Client: A valine lies midway along one of the target's strands, and the binder's backbone pairs with it. The target is a glutaredoxin from Candidatus Marinimicrobia, possibly just one domain, and the binder is a nanobody, numbered sequentially along its chain.

Target sequence: MKEGLKREQNTKIDVKLFVTNLCPQCVIAIDRIDRIARNNKQIDVEIVNVSNGSAGAQQFEKLTDTPYFLIQEKYVVPGTSSENYILNALKTAGAIV

Starting binder: QVQLQESGGGLVQAGGSLRLSCAASGIAISTVTMAWYRQTPGKQRERIAIIYPDGSINYVDSVKGRFTISRDDAKNTMYLQMNSLIPEDTAVYYCNLYERVDGMGILFWGRGTQVTVSS

Folding the sequences together gives this model.
């Protein structure tokens, strides 16, 4: 067991969490990814507030209902997902073991 | 496996037109959300047009009225008709497909096609 299960710890993994104002589920999602990131230093988390997106030319139009994670520009995970589901998605993206 | 193949980019004079194509394989495009993005060097990709499975469409303001997204379900191909082109439309244009599997979304990207609008 193992060689295919082992993940390199030095690769930075981009995670964006898309949120809106006045969003209790967003608070929960932020807490979960913040805990995961503290335990997994290869993860680089950016919080993107789409309520503020109308202020600039660059827009992060939502792909789905907020909150949601975008991992490595590819995997979209509901922000209401359990911590275990988020961890499994991070493994799929090659971010953690 | 989902694959996207873009074509139709090139050099065009301001005021001109181009039509981009995105041929998809591995999934019926009528069942998924598809979009066109563009990117200039040093900037994040910008979604400029989106078409949903039900056929509804949205554009960003900068292209509204000049660009038309469409799809041909029988050919499994998405298009972007770009009219009244201006130098600010110069970018790499990407085809994008959003598929949902067991509650997780997966984005697929084409390799991009360059559009250059000269003044």
């Amino acid at each position: 067991m193992k060689e295919g299960l082992k993940r390199e710890q030095n690769t930075k993994i981009d995670v964006k969490l898309f949120v809106t104002n006045l969003c209790p589920q967003c608070v929960i999602a932020i807490d979960r990814i913040d805990r995961i990131a503290r335990n997994n230093k290869q993860i680089d988390v950016e919080i993107v507030n789409v309520s503020n997106g109308s202020a600039g030319a660059q827009q992060f139009e939502k792909l789905t209902d907020t909150p949601y994670f975008l991992i490595q520009e590819k995997y979209v995970v509901p922000g209401t997902s359990s911590e275990n589901y988020i961890l499994n998605a991070l493994k799929t993206a090659g971010a953690i073991v | 496996q989902v694959q996207l193949q873009e074509s139709g980019g090139g050099l065009v004079q301001a005021g001109g037109s181009l039509r981009l194509s995105c041929a998809a394989s591995g999934i019926a495009i009528s069942t998924v959300t598809m979009a066109w993005y563009r990117q200039t060097p040093g900037k994040q990709r910008e979604r400029i047009a989106i078409i949903y499975p039900d056929g509804s469409i949205n554009y960003v303001d900068s292209v509204k009225g000049r660009f038309t997204i469409s799809r041909d379900d029988a050919k499994n191909t998405m298009y972007l008709q770009m009219n009244s082109l201006i130098p600010e439309d110069t970018a790499v244009y990407y085809c994008n497909l959003y598929e949902r599997v067991d509650g997780m979304g997966i984005l697929f990207w084409g390799r991009g096609t360059q559009v250059t609008v000269s003044s």

How do they meet?

Consultant: Every structure and outcome here comes from a model's prediction, not an experiment. The binder's CDR3 runs along the target's strand, with backbone hydrogen bonds from Gly105 to the target's Val76 and from Leu107 to the target's Lys74. This starting design is the incumbent until a mutant beats it.

Client: All edits are to the binder. Sort Ile106→Arg into one of three bins: stronger, weaker or no change.

Consultant: Weaker, by prediction. Ile106 rests against the target's Lys74, and the mutant has no reliable pose. Arginine may be unwelcome beside another positive charge.

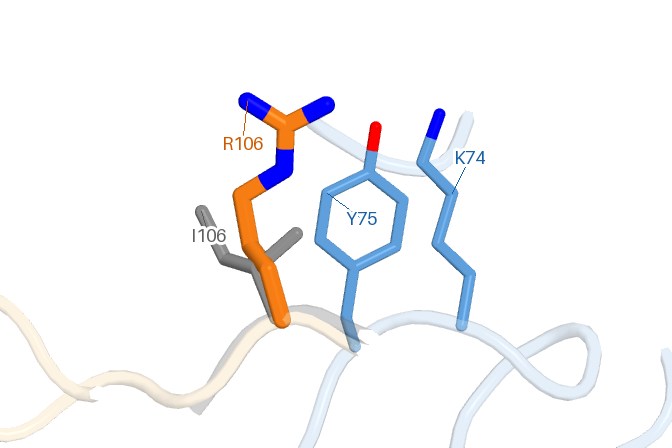
Ile106→Arg beside the target's Lys74 and Tyr75, with the old side chain gray, the new one orange and target residues blue. The close-ups each come from a single predicted structure, whose polar contacts are dashed; the description keeps to bonds found in a majority of the models.

Client: Tell me whether Gly105→Leu improves affinity.

Consultant: No, predicted affinity drops sharply. Gly105 bonds to the target's Val76 through its backbone, and with leucine the model cannot place the binder confidently. This particular side chain may fit poorly here, though the contacts don't show why.

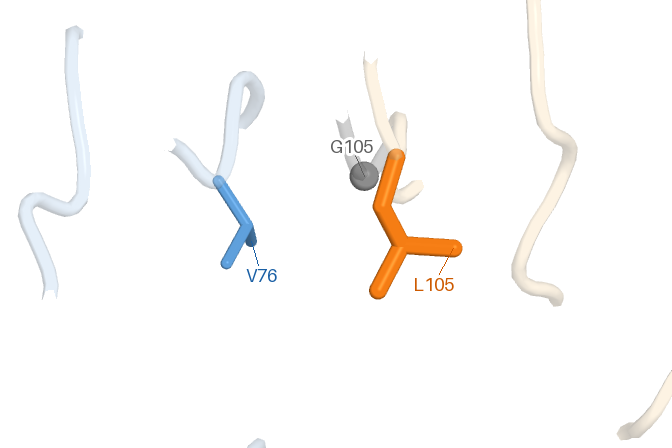
Gly105→Leu beside the target's Val76.

Client: Suppose someone swaps in Met104→Thr + Gly105→Tyr + Ile106→Val + Leu107→Phe. Is that an upgrade?

Consultant: No, a large predicted downgrade, with no dependable pose. This rewrites the stretch lying along the target's Lys74 to Val77, including both backbone-paired positions. No single edit can be blamed.

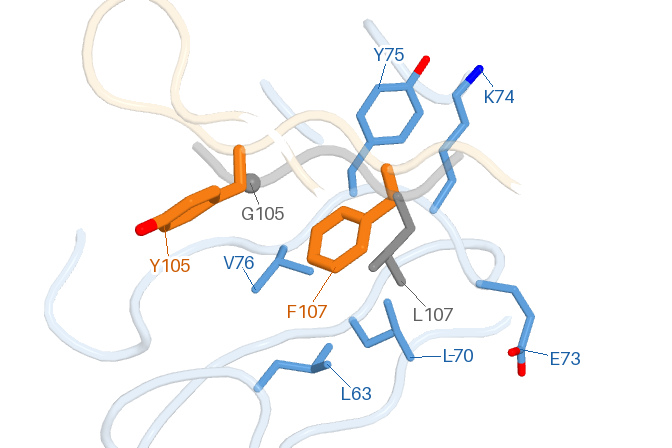
Leu107→Phe and Gly105→Tyr, laid onto the earlier pose, near the target's Leu63, Lys74 and Val76.

Client: Which bin does Gly105→Pro go in?

Consultant: A much weaker binder is predicted, and its placement is uncertain. Proline lacks a backbone amide hydrogen and bends strands, so it probably disrupts the pairing that glycine makes with the target's Val76.

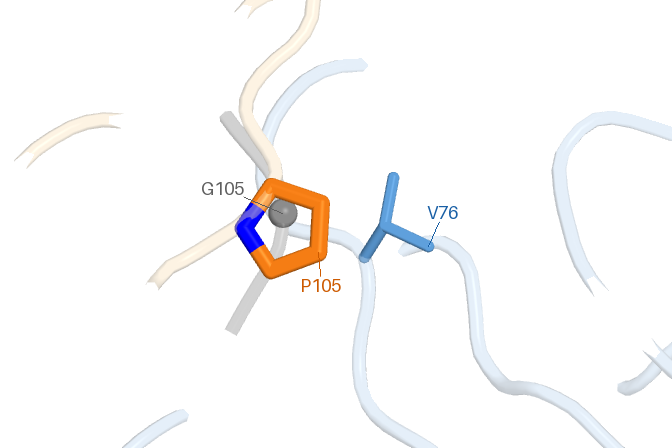
Gly105→Pro beside the target's Val76.

Client: Does Leu107→Lys improve affinity?

Consultant: No, computed affinity falls steeply. Leu107, in CDR3, nestles against the target's Leu63, Lys74 and Val76, while the mutant finds no settled pose. A positive charge likely suits neither the greasy patch nor the neighboring lysine.

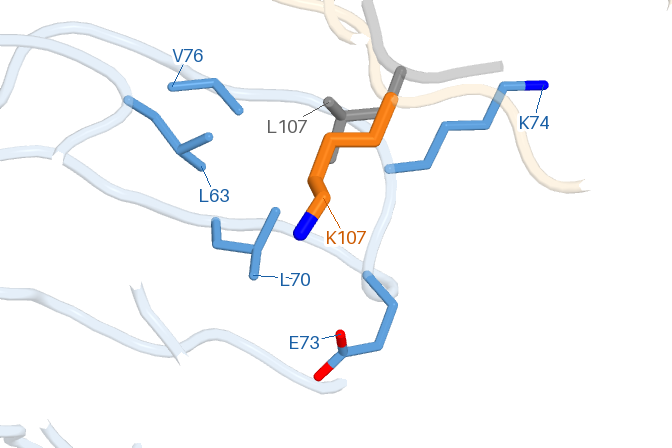
Leu107→Lys among the target's Leu63, Lys74 and Val76.

Client: Would Leu107→Pro be an upgrade?

Consultant: No, a large downgrade in the model, again without a trustworthy pose. Proline is nonpolar, but it probably can neither reach as far as leucine nor preserve the backbone pairing with the target's Lys74.

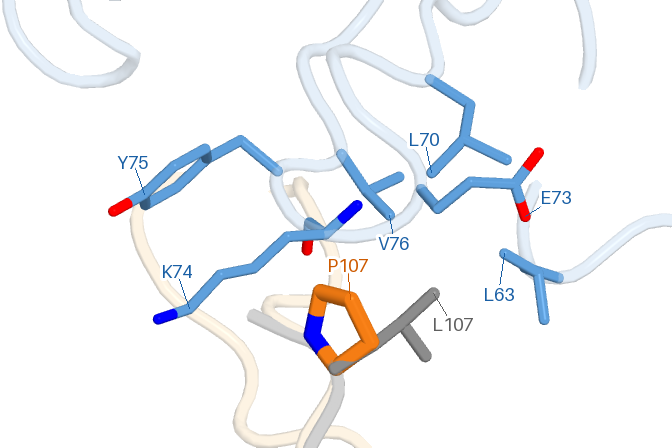
Leu107→Pro, laid onto the earlier pose, near the target's Leu63, Lys74 and Val76.

Client: Sort Asp102→Trp + Met104→Tyr + Ile106→Gln + Leu107→Tyr.

Consultant: Much weaker, as predicted. In the incumbent, Asp102's backbone bonds to the target's Tyr85, Met104 touches the target's Tyr75 and Val77, and the other two meet its Lys74. The mutant cannot be placed reliably. Three new aromatic side chains may crowd the strand, but their effects can't be separated.

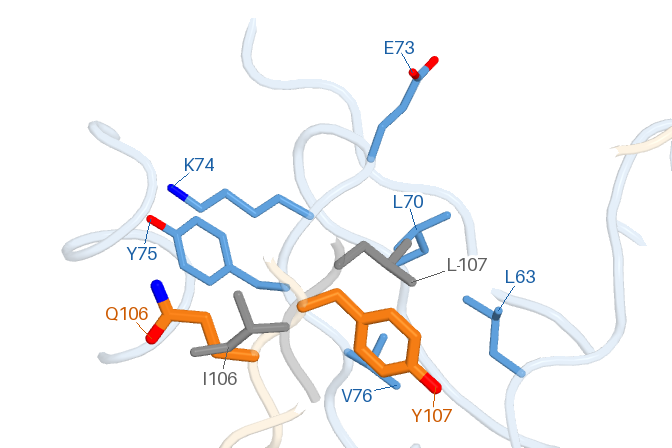
Leu107→Tyr and Ile106→Gln near the target's Leu63, Lys74, Tyr75 and Val76.

Client: Tell me whether Thr31→Glu + Tyr52→Phe + Tyr98→Phe + Glu99→Pro improves affinity.

Consultant: No, predicted affinity drops, and the pose is uncertain. Thr31 is in CDR1, Tyr52 in CDR2 and the others in CDR3. Only Tyr98 has a steady contact beforehand, with the target's Val76. Proline might distort the base of CDR3, but that is a guess.

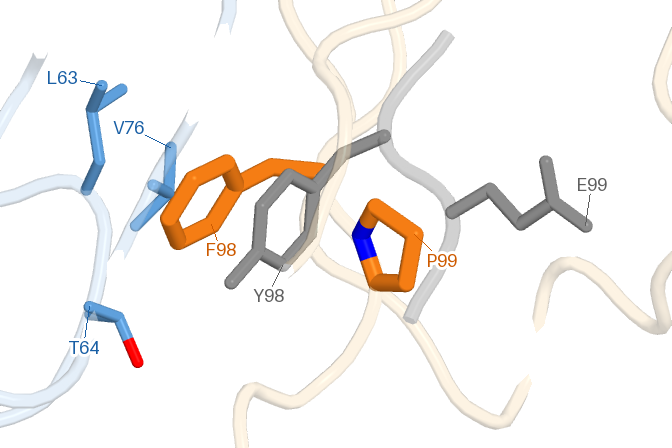
Tyr98→Phe and Glu99→Pro near the target's Leu63, Thr64 and Val76.

Client: Suppose someone swaps in Gly103→Asp. An upgrade?

Consultant: Yes, a predicted upgrade, and it becomes the incumbent. This CDR3 glycine only grazes the target's Val76, Pro78 and Tyr85, whereas aspartate settles against Pro78. No salt bridge appears, so the gain may come from added contact or a less floppy loop.

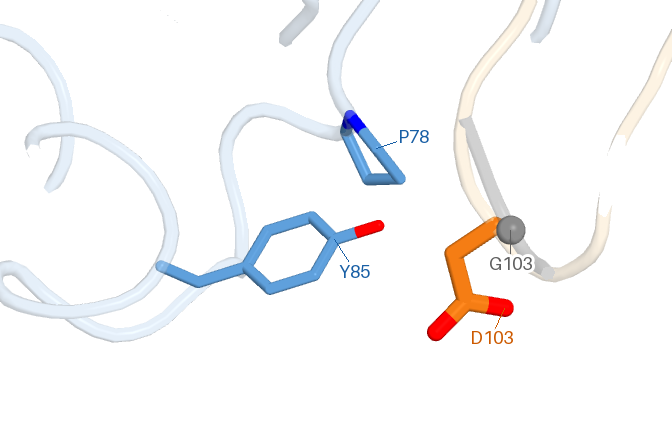
Gly103→Asp beside the target's Pro78 and Tyr85.

Client: On that incumbent, where does Met104→Ile fall?

Consultant: In the weaker bin, by prediction. Methionine lies against the target's Tyr75 and Val77. Isoleucine keeps Val77 and picks up Tyr85, but loses Tyr75. The longer, flexible chain seems to fit this surface better.

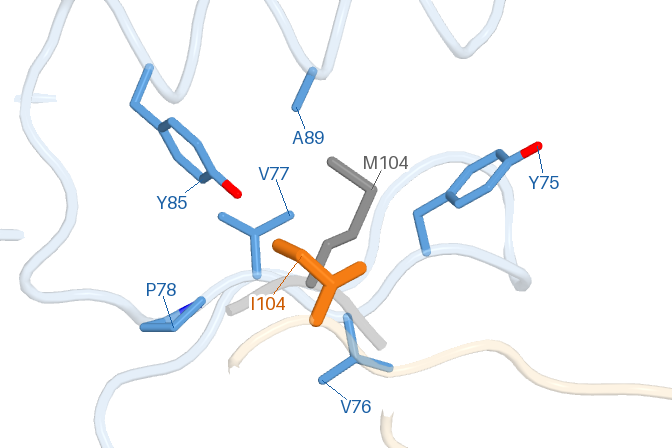
Met104→Ile among the target's Tyr75, Val77 and Tyr85.

Client: Does Ile106→Phe improve affinity?

Consultant: No, modelled affinity drops a long way. Ile106 now touches both Lys74 and Tyr75 of the target, and phenylalanine keeps only Tyr75. With arginine also losing here, the position seems to want isoleucine's compact, branched shape as well as its greasiness.

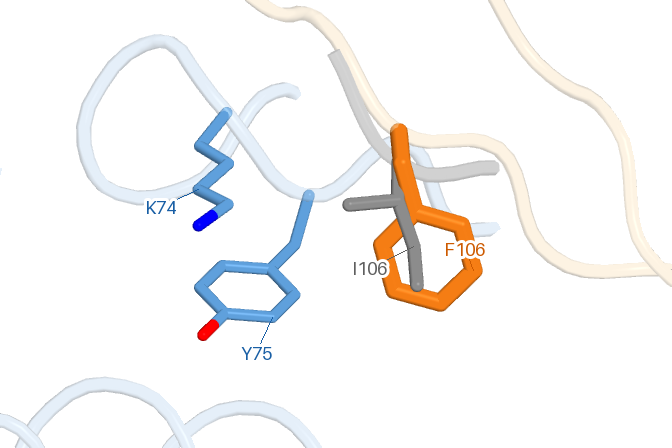
Ile106→Phe beside the target's Lys74 and Tyr75.

Client: Would Thr31→Glu + Tyr98→Phe + Glu99→Arg + Leu107→Ile be an upgrade?

Consultant: Yes, an upgrade in the predictions, and all four edits carry forward. Phe98 adds the target's Leu63 to its contact with Val76. Ile107 keeps leucine's contacts with the target's Lys74 and Val76, reaches Phe60, and makes another hydrogen bond to Lys74. Positions 31 and 99 have no steady contact before or after.

The pose shifts, costing the hydrogen bonds from framework Arg47 and Trp109 to the target's backbone at Lys62 and Glu73. Fuller nonpolar packing may outweigh that loss, but the credit belongs to the group. Two of these edits also appear in an earlier losing mutant, so a group's result says little about each member.

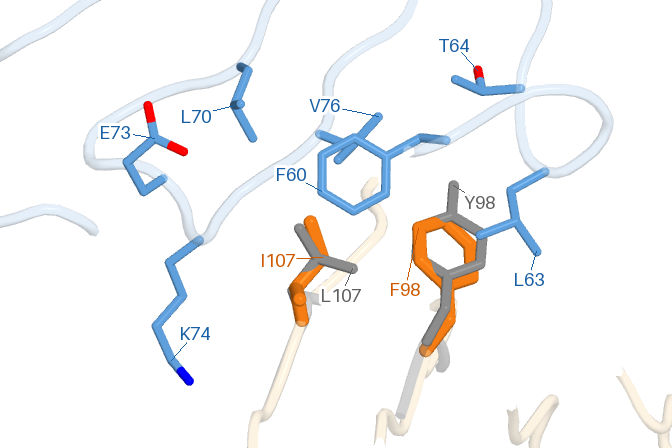
Leu107→Ile and Tyr98→Phe near the target's Phe60, Leu63, Lys74 and Val76.

Client: Sort Arg100→Phe + Met104→Ile + Ile106→Trp + Ile107→Glu.

Consultant: A far weaker binder is expected, with no convincing pose. Arg100, in CDR3, only brushes the target's Leu63 and Thr64, but the other three line the target's strand. Met104→Ile already loses alone, and glutamate would put a charge against the target's Phe60 and Val76. Several edits may contribute.

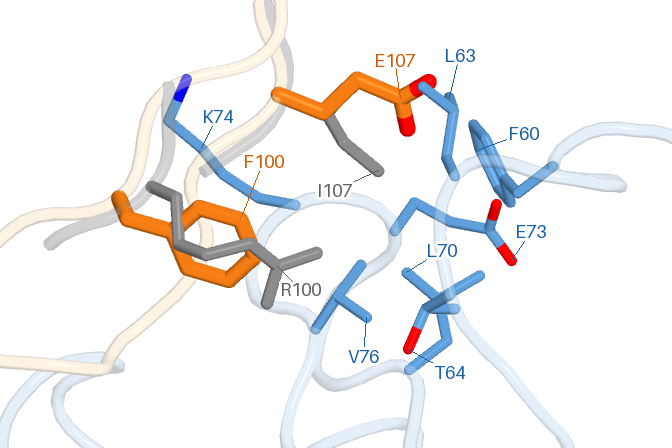
Ile107→Glu and Arg100→Phe, laid onto the earlier pose, near the target's Phe60, Leu63, Thr64 and Val76.

Client: Tell me whether Gly105→Ile improves affinity.

Consultant: Yes, predicted affinity improves, making this the incumbent. Isoleucine keeps glycine's backbone bond to the target's Val76 and adds side-chain packing against Leu63 and Val76. Elsewhere, the binder's Arg47 bonds to the backbone of the target's Gln58, Tyr52 meets the target's Lys62, and Phe98 trades Val76 for Phe60.

Isoleucine branches next to the backbone and favors strands, which may explain why it helps where leucine hurts. But leucine goes into the starting design, before the pose shifts, so the surroundings could matter too.

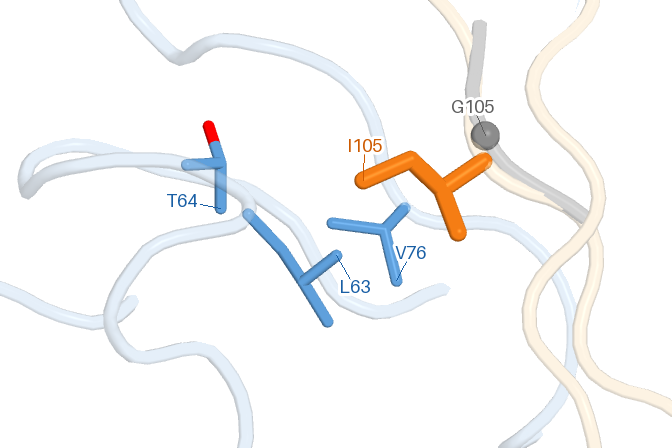
Gly105→Ile near the target's Leu63, Thr64 and Val76.

Client: Suppose someone swaps in Thr33→Val + Tyr52→Trp + Arg100→Ile + Ile106→Phe. Is that an upgrade?

Consultant: No, a large computed downgrade, and the pose becomes unreliable. In the incumbent, Thr33 of CDR1 touches the target's Leu63, Tyr52 leans on its Lys62, and Arg100 bonds to the backbone of Leu63. Isoleucine's side chain cannot make that bond. Ile106→Phe also loses heavily alone in an earlier incumbent, so the others may not be at fault.

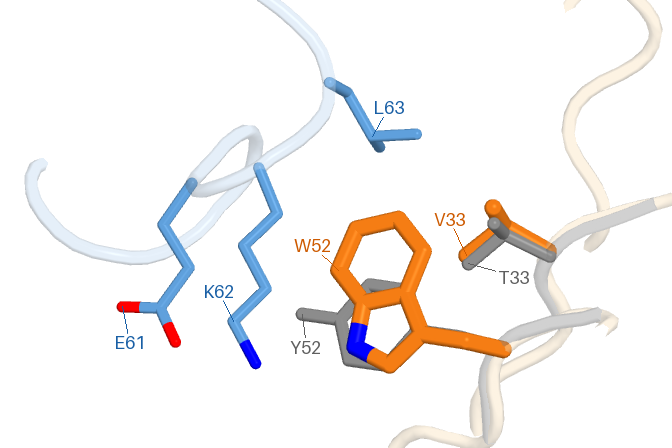
Tyr52→Trp and Thr33→Val, laid onto the earlier pose, near the target's Glu61, Lys62 and Leu63.

Client: Which bin for Met104→Trp?

Consultant: Weaker, the model says. Tryptophan keeps methionine's packing on the target's Tyr75, Val77 and Tyr85, still hydrogen-bonds to Tyr85, and reaches Ala89 and Thr92. Yet the binder's Asp103 loses its contact with Tyr85. The big ring may nudge the loop out of place, so touching more of the target need not help.

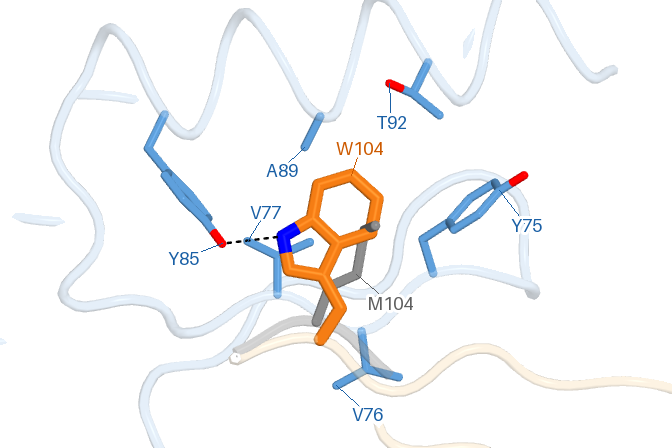
Met104→Trp among the target's Tyr75, Val77, Tyr85, Ala89 and Thr92.

Client: Does Phe108→Leu improve affinity?

Consultant: No, predicted affinity drops. Phe108, at the end of CDR3, only skims the target's Lys74, and leucine has no steady contact. The binder's Trp109 regains its bond to the backbone of the target's Glu73, but Ile107 loses one of its bonds to Lys74. The ring may help hold the loop in position.

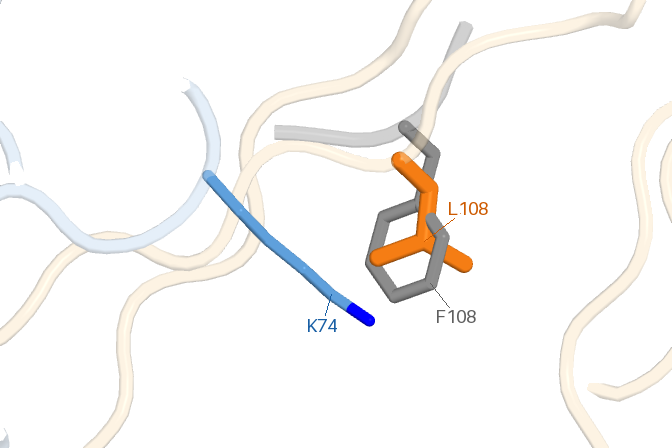
Phe108→Leu beside the target's Lys74.

Client: Would Tyr52→Glu + Ser56→Tyr + Phe98→Leu + Ile107→Val be an upgrade?

Consultant: No, a predicted downgrade. In CDR2, neither new residue holds the target's Lys62, which Tyr52 rests on and Ser56 grazes. Leu98 loses the target's Phe60, and Val107 loses its Val76 while keeping the bonds to Lys74.

The binder's Tyr37 gains a backbone partner in the target's Gln59, and Phe108 meets Lys74. However, Arg47 and Arg100 lose their bonds to the target's backbone, and Ile105 leaves Leu63. The smaller side chains at 98 and 107 may underfill the patch, though neither is isolated.

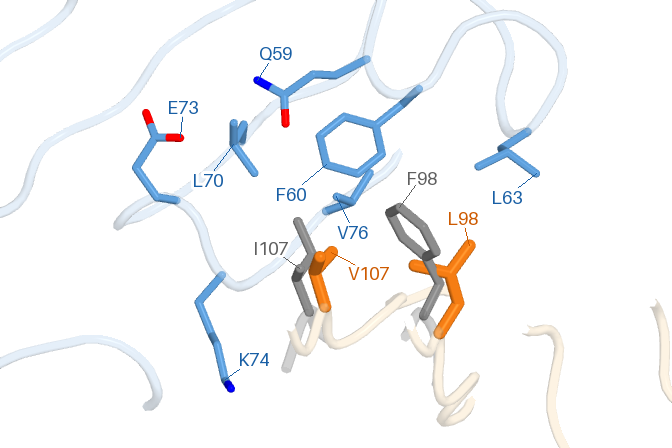
Ile107→Val and Phe98→Leu near the target's Phe60, Leu63, Lys74 and Val76.

Client: Which design is best overall?

Consultant: The one carrying Thr31→Glu + Tyr98→Phe + Glu99→Arg + Gly103→Asp + Gly105→Ile + Leu107→Ile. It is predicted to bind far better than the start, with a confidently modelled interface.

Final binder: QVQLQESGGGLVQAGGSLRLSCAASGIAISEVTMAWYRQTPGKQRERIAIIYPDGSINYVDSVKGRFTISRDDAKNTMYLQMNSLIPEDTAVYYCNLFRRVDDMIIIFWGRGTQVTVSS

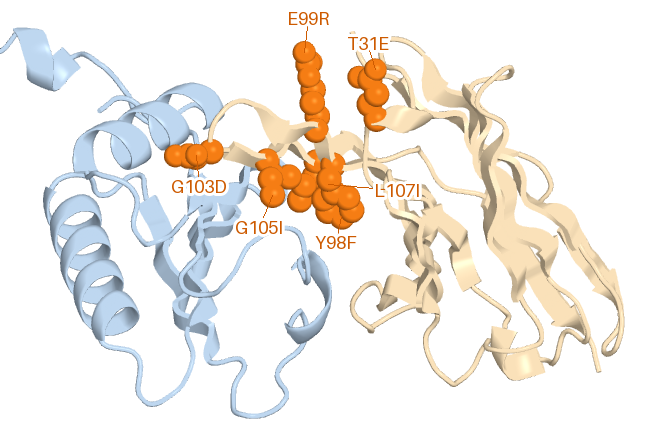
The whole final complex, with the target pale blue, the binder pale orange and side chains that differ from the start shown as orange spheres.

Client: So what does this target want from a binder?

Consultant: The predictions favor a CDR3 that pairs as a strand, with binder positions 105 and 107 bonding to the backbone of the target's Val76 and Lys74. Isoleucines at both, together with Phe98, cover the target's nonpolar Phe60, Leu63 and Val76. Isoleucine is also favored at 106, against the target's Lys74 and Tyr75, and flexible methionine at 104, across its Tyr75, Val77 and Tyr85.

Around that core, they favor aspartate over glycine at 103, by the target's Pro78, and phenylalanine over leucine at 108. The binder's Thr33, Tyr52 and Arg100 meet the target's loop at Lys62 and Leu63, and Arg47 forms a salt bridge with its Glu61, though none of these is tested alone.

They disfavor proline at the paired positions, positive charge at 106 or 107, and bulky rings at 104 or 106. Along this strand, a nonpolar side chain appears to help only when its shape fits.